# A nanobody against a putative pterin-4-alpha-carbinolamine dehydratase

How does a binder hold a surface where charged and greasy side chains sit next to each other? An aspartate needs hydrogen bonds to replace the water it gives up, while alanines, leucines and valines call for close nonpolar packing. That was the problem at this site on a putative pterin-4-alpha-carbinolamine dehydratase, formed mainly by a helical stretch and the loop after it.

The target sequence: MAIPSPLTDAERARLPEVLPDWSVVEGRDAIQRTYRFADFSTAWAFMSRGALSAEQLGHHPEWFNVYNRVEVVLTTHDCGGLSELDVALARALDTFARPLVEPAD

The starting nanobody: QVKLEESGGGLVQAGGSLRLSCAASGRTSSIAVVGWFRQTPGKERELVAAIGWSSSSTHYADSVKGRFTISRDNAKSTVYLQMNSLKPEDTAVYYCAALPTTSLKYYWGPGTQVTVSS

Co-folded model of the target and the binder:
Amino acid sequence: MAIPSPLTDAERARLPEVLPDWSVVEGRDAIQRTYRFADFSTAWAFMSRGALSAEQLGHHPEWFNVYNRVEVVLTTHDCGGLSELDVALARALDTFARPLVEPAD
Amino acid sequence: QVKLEESGGGLVQAGGSLRLSCAASGRTSSIAVVGWFRQTPGKERELVAAIGWSSSSTHYADSVKGRFTISRDNAKSTVYLQMNSLKPEDTAVYYCAALPTTSLKYYWGPGTQVTVSS
């Protein structure tokens, strides 16, 4: 089993390309995104798929849900900040959310 | 907060060399990484090389490894891209970009044209 390493400078340089909808948490080496869906059922479907992916990765989010809103924070406690696992899970969550996000009118 | 100015672009024959400079000013202490990107018309910007602001770590795109070298002079708050063995396919607008520690959004310079004639 490999212990996750902090992101390298090269990996950080690619984050704006890979995760354009995410931002840095103030005061932490962590990233965040808020998703909004049409209703609770859709938000729960997203979280359910996200939870299964997180368990497969062995890496779990800090997250909060109220009705159609899901707030996600990703960081890796074992390395004191962001690791490749945070990026992998963020990409998975973005993929799961893409077909479910309610269009802006 | 961070301002970037590129210089050193121009016209050069294939096989030649150019050295690009990127001078950073403003809140340079918050910079984590500086990258050089390039863009040809109709295509997305491509990361060419990156260097840590406080580290010696560097990264290169496969297409430029062995030909391009990124370096840094912290006393001048300047990042360089030495481009050797230039090919016509290296023709592009080259952008310097700084990624702060507090954001996932680059601060971009205005860009400098590099044209490599065959």

Every structure here, and every gain, loss or tie, was estimated by computer rather than measured. Residues are numbered sequentially along each chain, not by an antibody scheme. Each mutant was made from, and compared with, the best design so far, which we will call the reference.

## CDR1 and CDR2 along the helix

Let us begin in CDR1, with V33I, which was superior to the starting design by the score. Valine had rested against the target's D9, and isoleucine kept that contact while reaching the target's R12 and A13. One extra carbon plausibly covered more of the helix. This mutant became the reference.

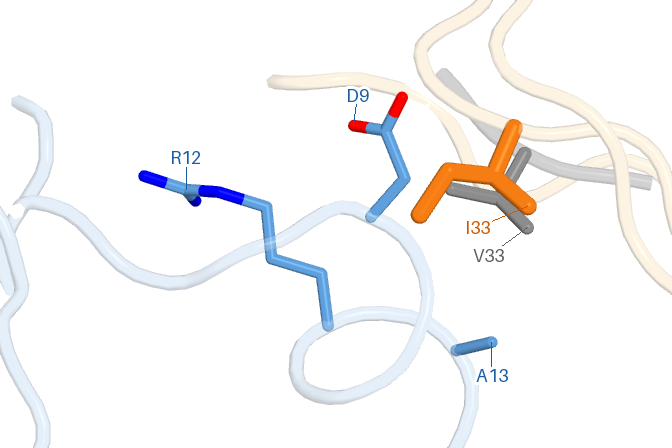
V33I, with the old side chain in gray, the new one in orange and target residues D9, R12 and A13 in blue. Dashes in these pictures mark polar contacts in a single prediction; a bond that most other predictions lack is treated as absent in the text.

In CDR2, the pair S57F and H59Y proved far inferior by the score. The binder's S57 had hydrogen-bonded to the target's D9, and its H59 had leaned on the target's A10. The mutant could not be placed reliably. Phenylalanine has no hydroxyl to offer a carboxylate, a possible cause, although the two changes were not separated.

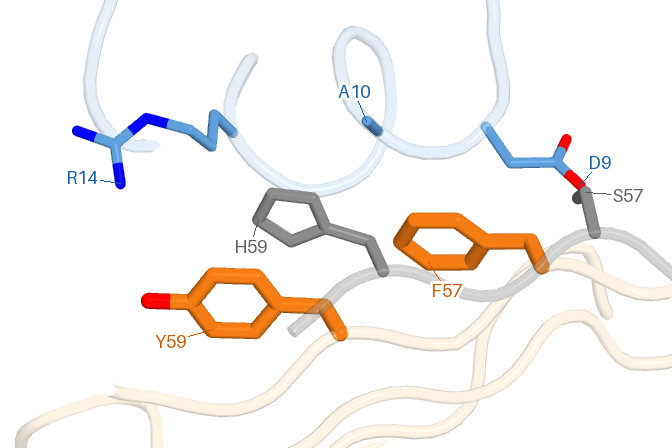
S57F and H59Y, with target residues D9, A10 and R14.

## The rim of the interface

S103Y, in CDR3, also scored as far inferior to the reference. Serine had only grazed the target's V24, and with tyrosine no dependable binding geometry emerged. The ring may have been hard to accommodate, but so faint a contact does little to explain the loss.

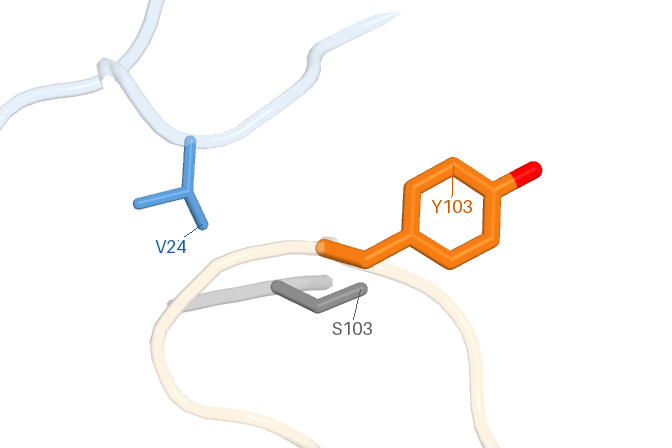
S103Y beside target residue V24.

The CDR2 change G52S gave a far inferior score. Glycine had scarcely met the target's D9. Serine packed against it, while the binder's S57 lost its own packing there. Perhaps the added side chain disturbed the arrangement around the aspartate, so that one contact came at the expense of another.

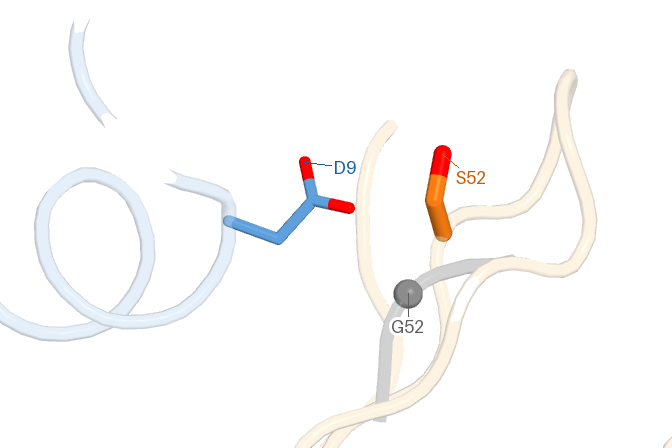
G52S beside target residue D9.

## Nonpolar contacts with the loop and helix

With L104Y in CDR3, the mutant was far inferior by the score. Leucine had nestled against the target's L15, W22, S23 and V24, a largely nonpolar patch. The tyrosine mutant's placement was uncertain, and a rigid ring with a polar tip presumably suited this patch less well than a branched hydrocarbon.

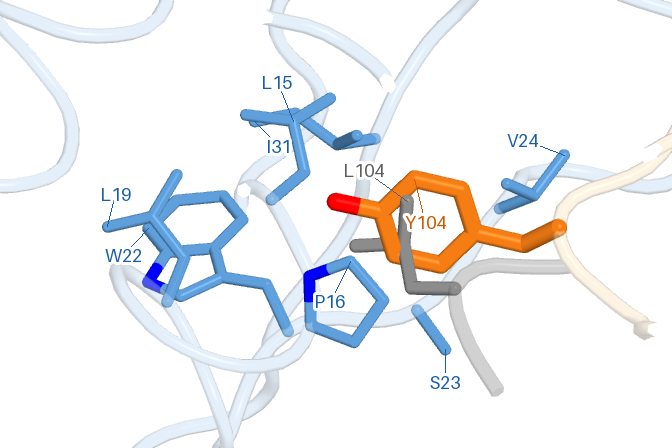
L104Y among target residues including L15, W22, S23 and V24.

Back in CDR1, I33T was inferior by a wide margin. Isoleucine had lain across the target's D9, R12 and A13, whereas threonine yielded no trustworthy complex. Threonine keeps the branch at the beta carbon but is shorter and more polar, which suggests that nonpolar surface mattered here.

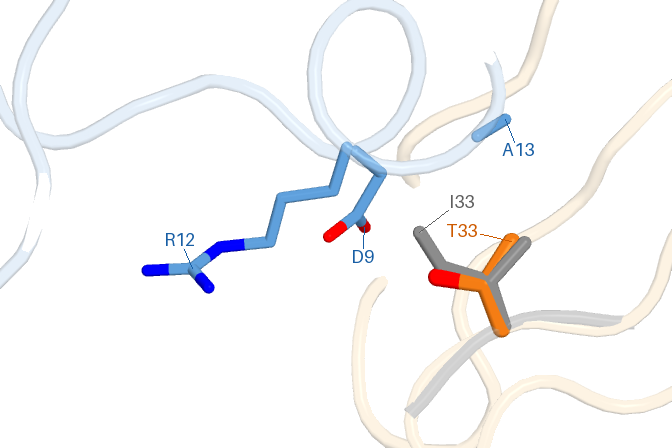
I33T laid onto the earlier design's pose, with target residues D9, R12 and A13.

Combining G52L in CDR2 with L104E in CDR3 made the score far inferior. The mutant had no well-defined position on the target, and either change could have been responsible. Leucine added bulk where glycine had just brushed the target's D9, and glutamate brought a charge to the position facing the target's L15 and V24.

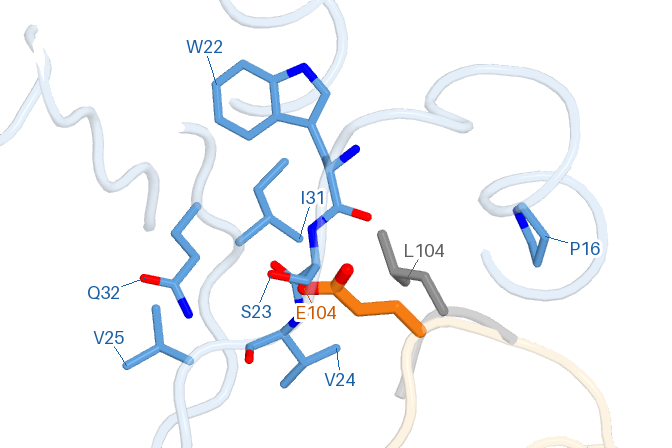
L104E laid onto the earlier design's pose, with target residues including W22, S23, V24 and I31.

## Around the target's D9 and V24

The mutant carrying S57R in CDR2 and S103W in CDR3 was far inferior by the score. The serines had supplied a hydrogen bond to the target's D9 and a light touch on its V24, and their replacements could not be located with confidence. Arginine can pair with aspartate, but it may have been too long for a spot that serine reached. The bulky tryptophan was equally suspect.

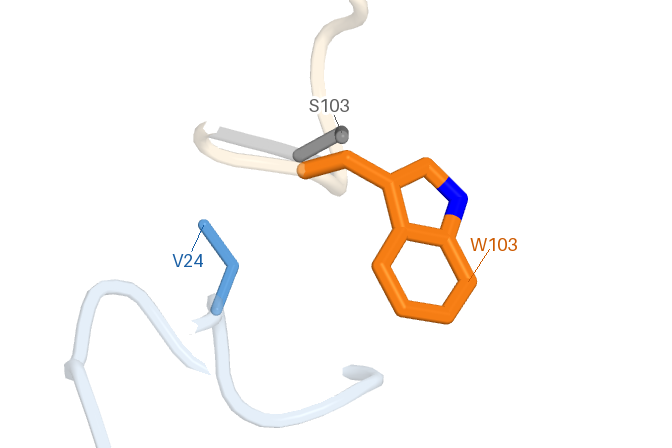
S103W beside target residue V24.

When S57R came instead with the CDR3 change L104S, the score was again far inferior. No reliable complex was predicted. Both the serine bond to the target's D9 and the leucine against the target's loop had been given up, and a small polar residue probably could not fill the leucine's place.

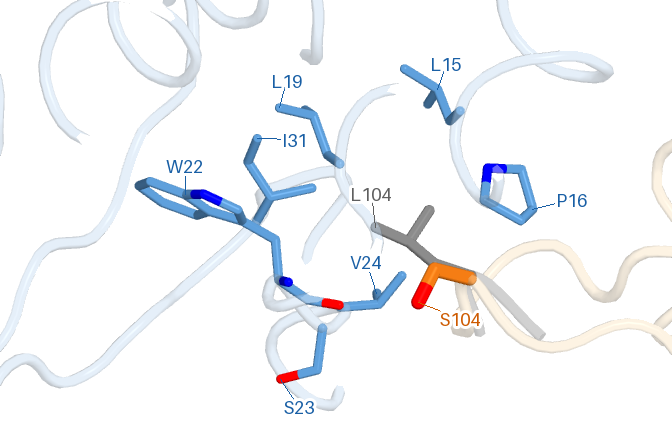
L104S laid onto the earlier design's pose, with target residues including L15, W22 and V24.

A50L in CDR2, together with T101P in CDR3, came out far inferior. The original residues had made only glancing contact, with the target's A13 and V24 respectively, and the mutant's binding mode was unresolved. Leucine might have crowded the helix, or proline might have bent CDR3 out of shape.

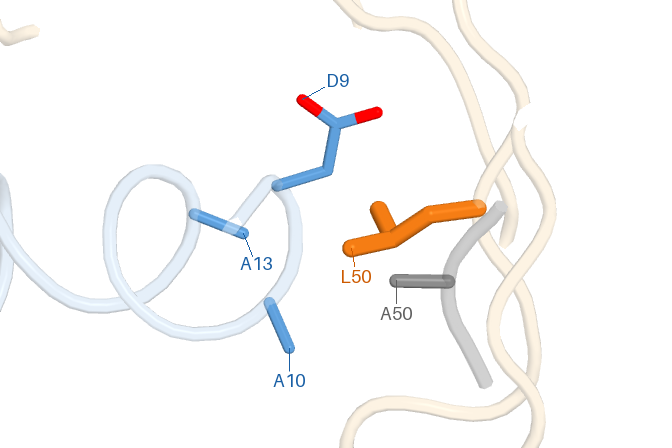
A50L with target residues D9, A10 and A13.

By the score, I33L in CDR1 plus S55D in CDR2 was greatly inferior. The binder's I33 had packed along the helix and its S55 had hydrogen-bonded to the target's D9, but the mutant found no convincing fit. Putting one carboxylate beside another probably caused repulsion, although leucine's different branching may also have contributed.

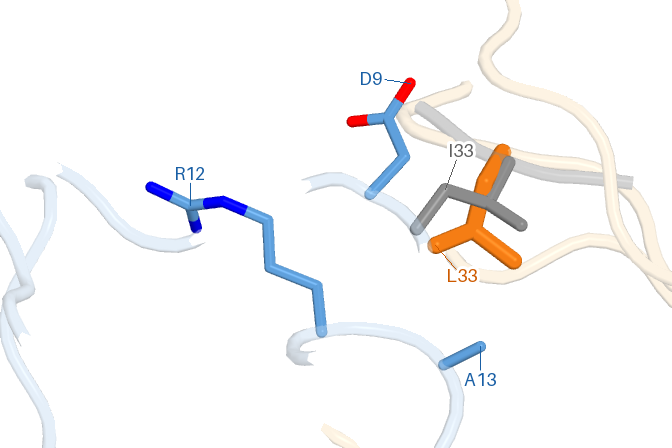
I33L with target residues D9, R12 and A13.

A50V in CDR2, together with T101Y in CDR3, came out superior by the score. Valine packed against the target's A13, which alanine had hardly reached. Tyrosine brushed the target's V24, as threonine had, and also its R12, while the binder's L99 gained packing on that arginine. A snugger fit along the helix was a reasonable explanation, though neither change could be credited alone. Both were carried forward in the new reference.

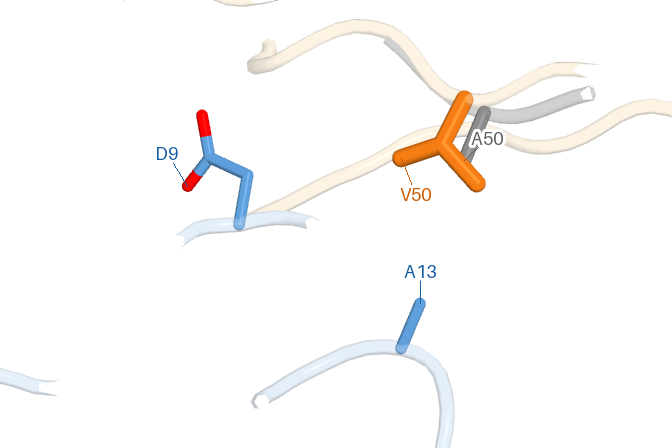
A50V with target residues D9 and A13.

## The hydrophobic patch and the helix face

L104F, in CDR3, was far inferior to this reference by the score. Leucine by now contacted the target's I31, on a strand, along with its L15, W22, S23 and V24. With phenylalanine, the modelled complex was unreliable. Since this ring is nonpolar, the result suggested that shape mattered as well as greasiness.

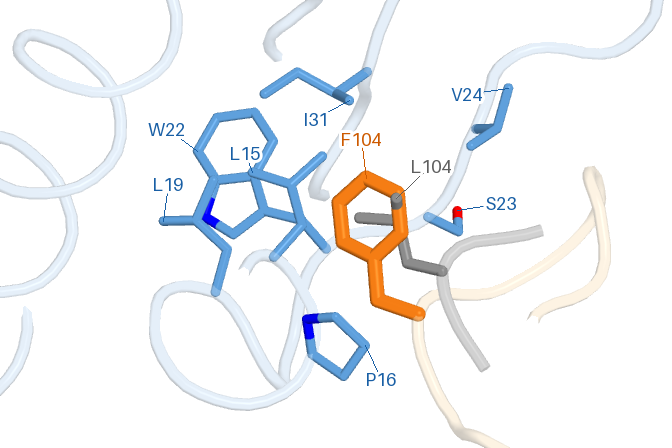
L104F among target residues including L15, W22, V24 and I31.

The CDR1 change I33V restored the starting residue and was superior by the score. In the reference, isoleucine touched the target's D9 and A13 but no longer its R12, and valine kept both contacts, so these did not explain the gain. Possibly the extra carbon had become surplus once A50V and T101Y were present. Notice that the preference at this position reversed with the background. This mutant became the reference.

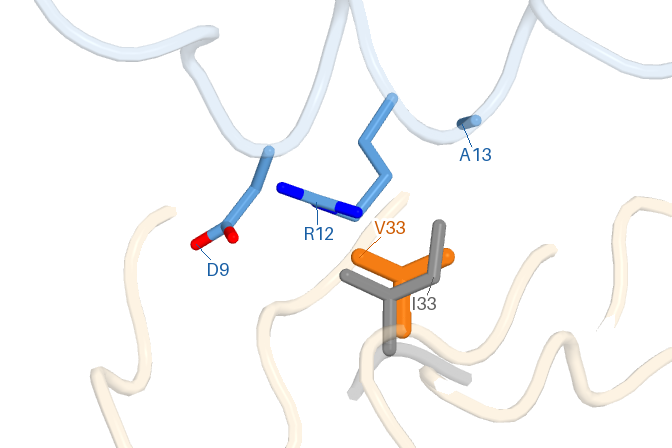
I33V with target residues D9, R12 and A13.

## Along the CDR2 and CDR3 loops

Two CDR3 changes, T102P and L104T, left the mutant far inferior by the score. The binder's T102 had only skimmed the target's V24, while its L104 had covered the hydrophobic patch. The new contacts could not be trusted. Threonine probably offered that patch too little nonpolar surface, and proline may have strained the loop.

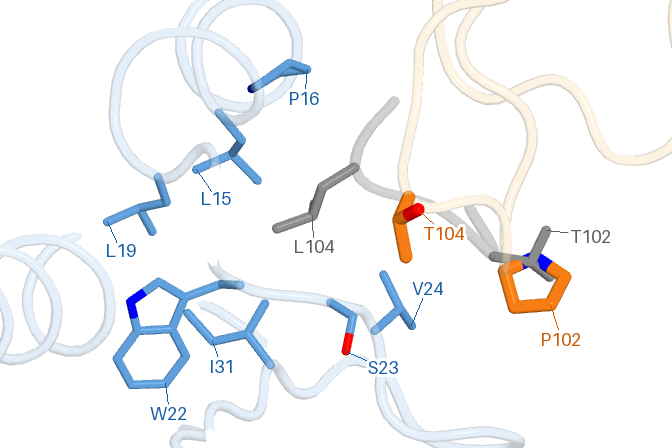
L104T and T102P laid onto the earlier design's pose, with target residues including L15, W22 and V24.

Pairing S57Y in CDR2 with S103G in CDR3 produced a far inferior score. One serine had bonded to the target's D9 and the other had grazed its V24. Without them, the nanobody's orientation was uncertain. Tyrosine has a hydroxyl too, but perhaps held it too far out, and glycine may have loosened CDR3.

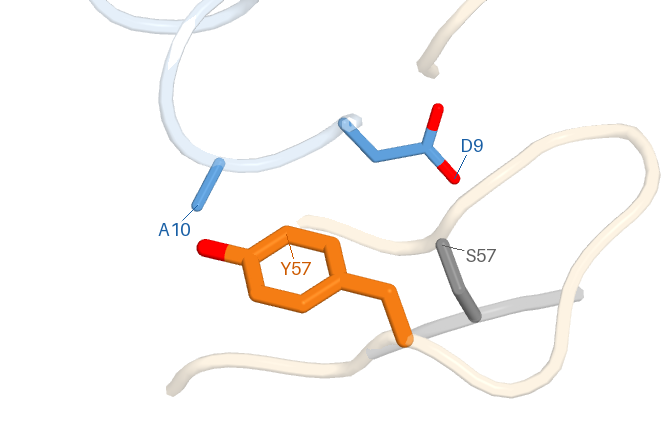
S57Y with target residues D9 and A10.

S56G, in CDR2, was about level with the reference by the score. Neither serine nor glycine kept a steady contact with the target, which probably explained the indifference, even between two hydrogen-bonding neighbours. The change was not kept.

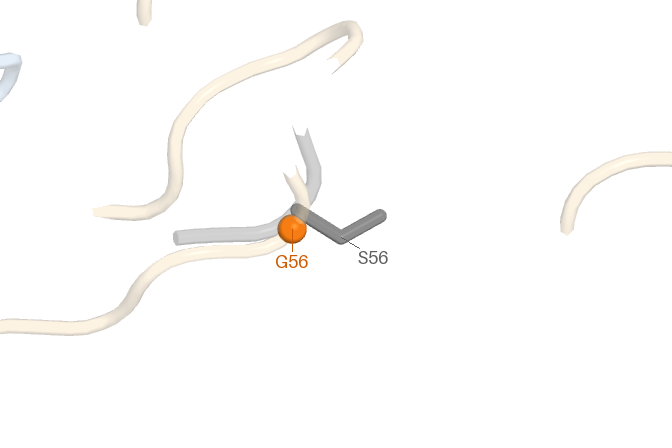
S56G, with no target residue close enough to be drawn.

The CDR3 mutant T102M was far inferior by the score. Threonine had lightly touched the target's V24, whereas methionine packed against the target's G27. That exchange did not account for so large a drop, and the reference stayed as it was.

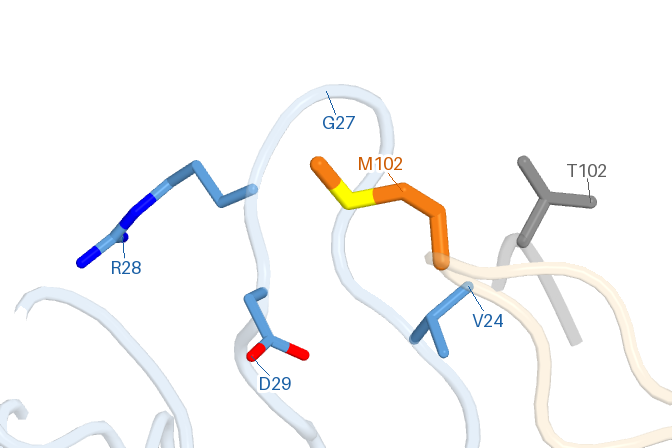
T102M with target residues V24, G27, R28 and D29.

## The interface as a whole

The best design overall was the reference left by I33V: QVKLEESGGGLVQAGGSLRLSCAASGRTSSIAVVGWFRQTPGKERELVAVIGWSSSSTHYADSVKGRFTISRDNAKSTVYLQMNSLKPEDTAVYYCAALPYTSLKYYWGPGTQVTVSS

It was far superior to the start by the score, and its interface was predicted with confidence. Because binder position 33 had returned to valine, only A50V and T101Y distinguished it from the starting nanobody. In this model, the binder's Y101 packed against the target's R12, and its framework residue L47 lay against the target's R14.

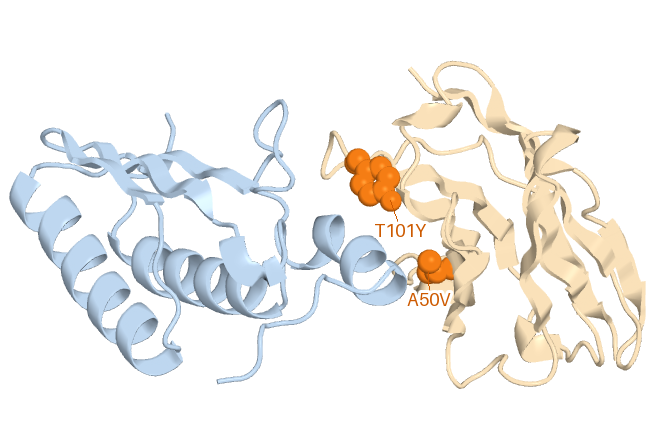
The whole final complex, with the target in pale blue, the binder in pale orange and the side chains changed by A50V and T101Y as orange spheres.

So what did this target want from a binder? At the target's D9, the predictions favored short hydrogen-bond donors, the binder's S55 and S57, with glycine retained at position 52. Over the target's A13 they favored compact nonpolar side chains, the binder's V33 and V50, in combination with its Y101 and L99 against the target's R12. The binder's Y106, never varied, hydrogen-bonded to the backbone of the target's A13 and packed against its P16. On the hydrophobic patch, they preferred leucine at binder position 104 to every replacement tried.

The predictions argued against aromatic rings at binder position 104, threonine at 33, serine at 52, methionine at 102 and tyrosine at 103. With less certainty, because the changes came in pairs, they also disfavored polar residues at 104, an acid at 55, large residues at 57 and prolines at 101 or 102. What they favored was keeping the serines and the leucine in place while packing a little more closely along the helix.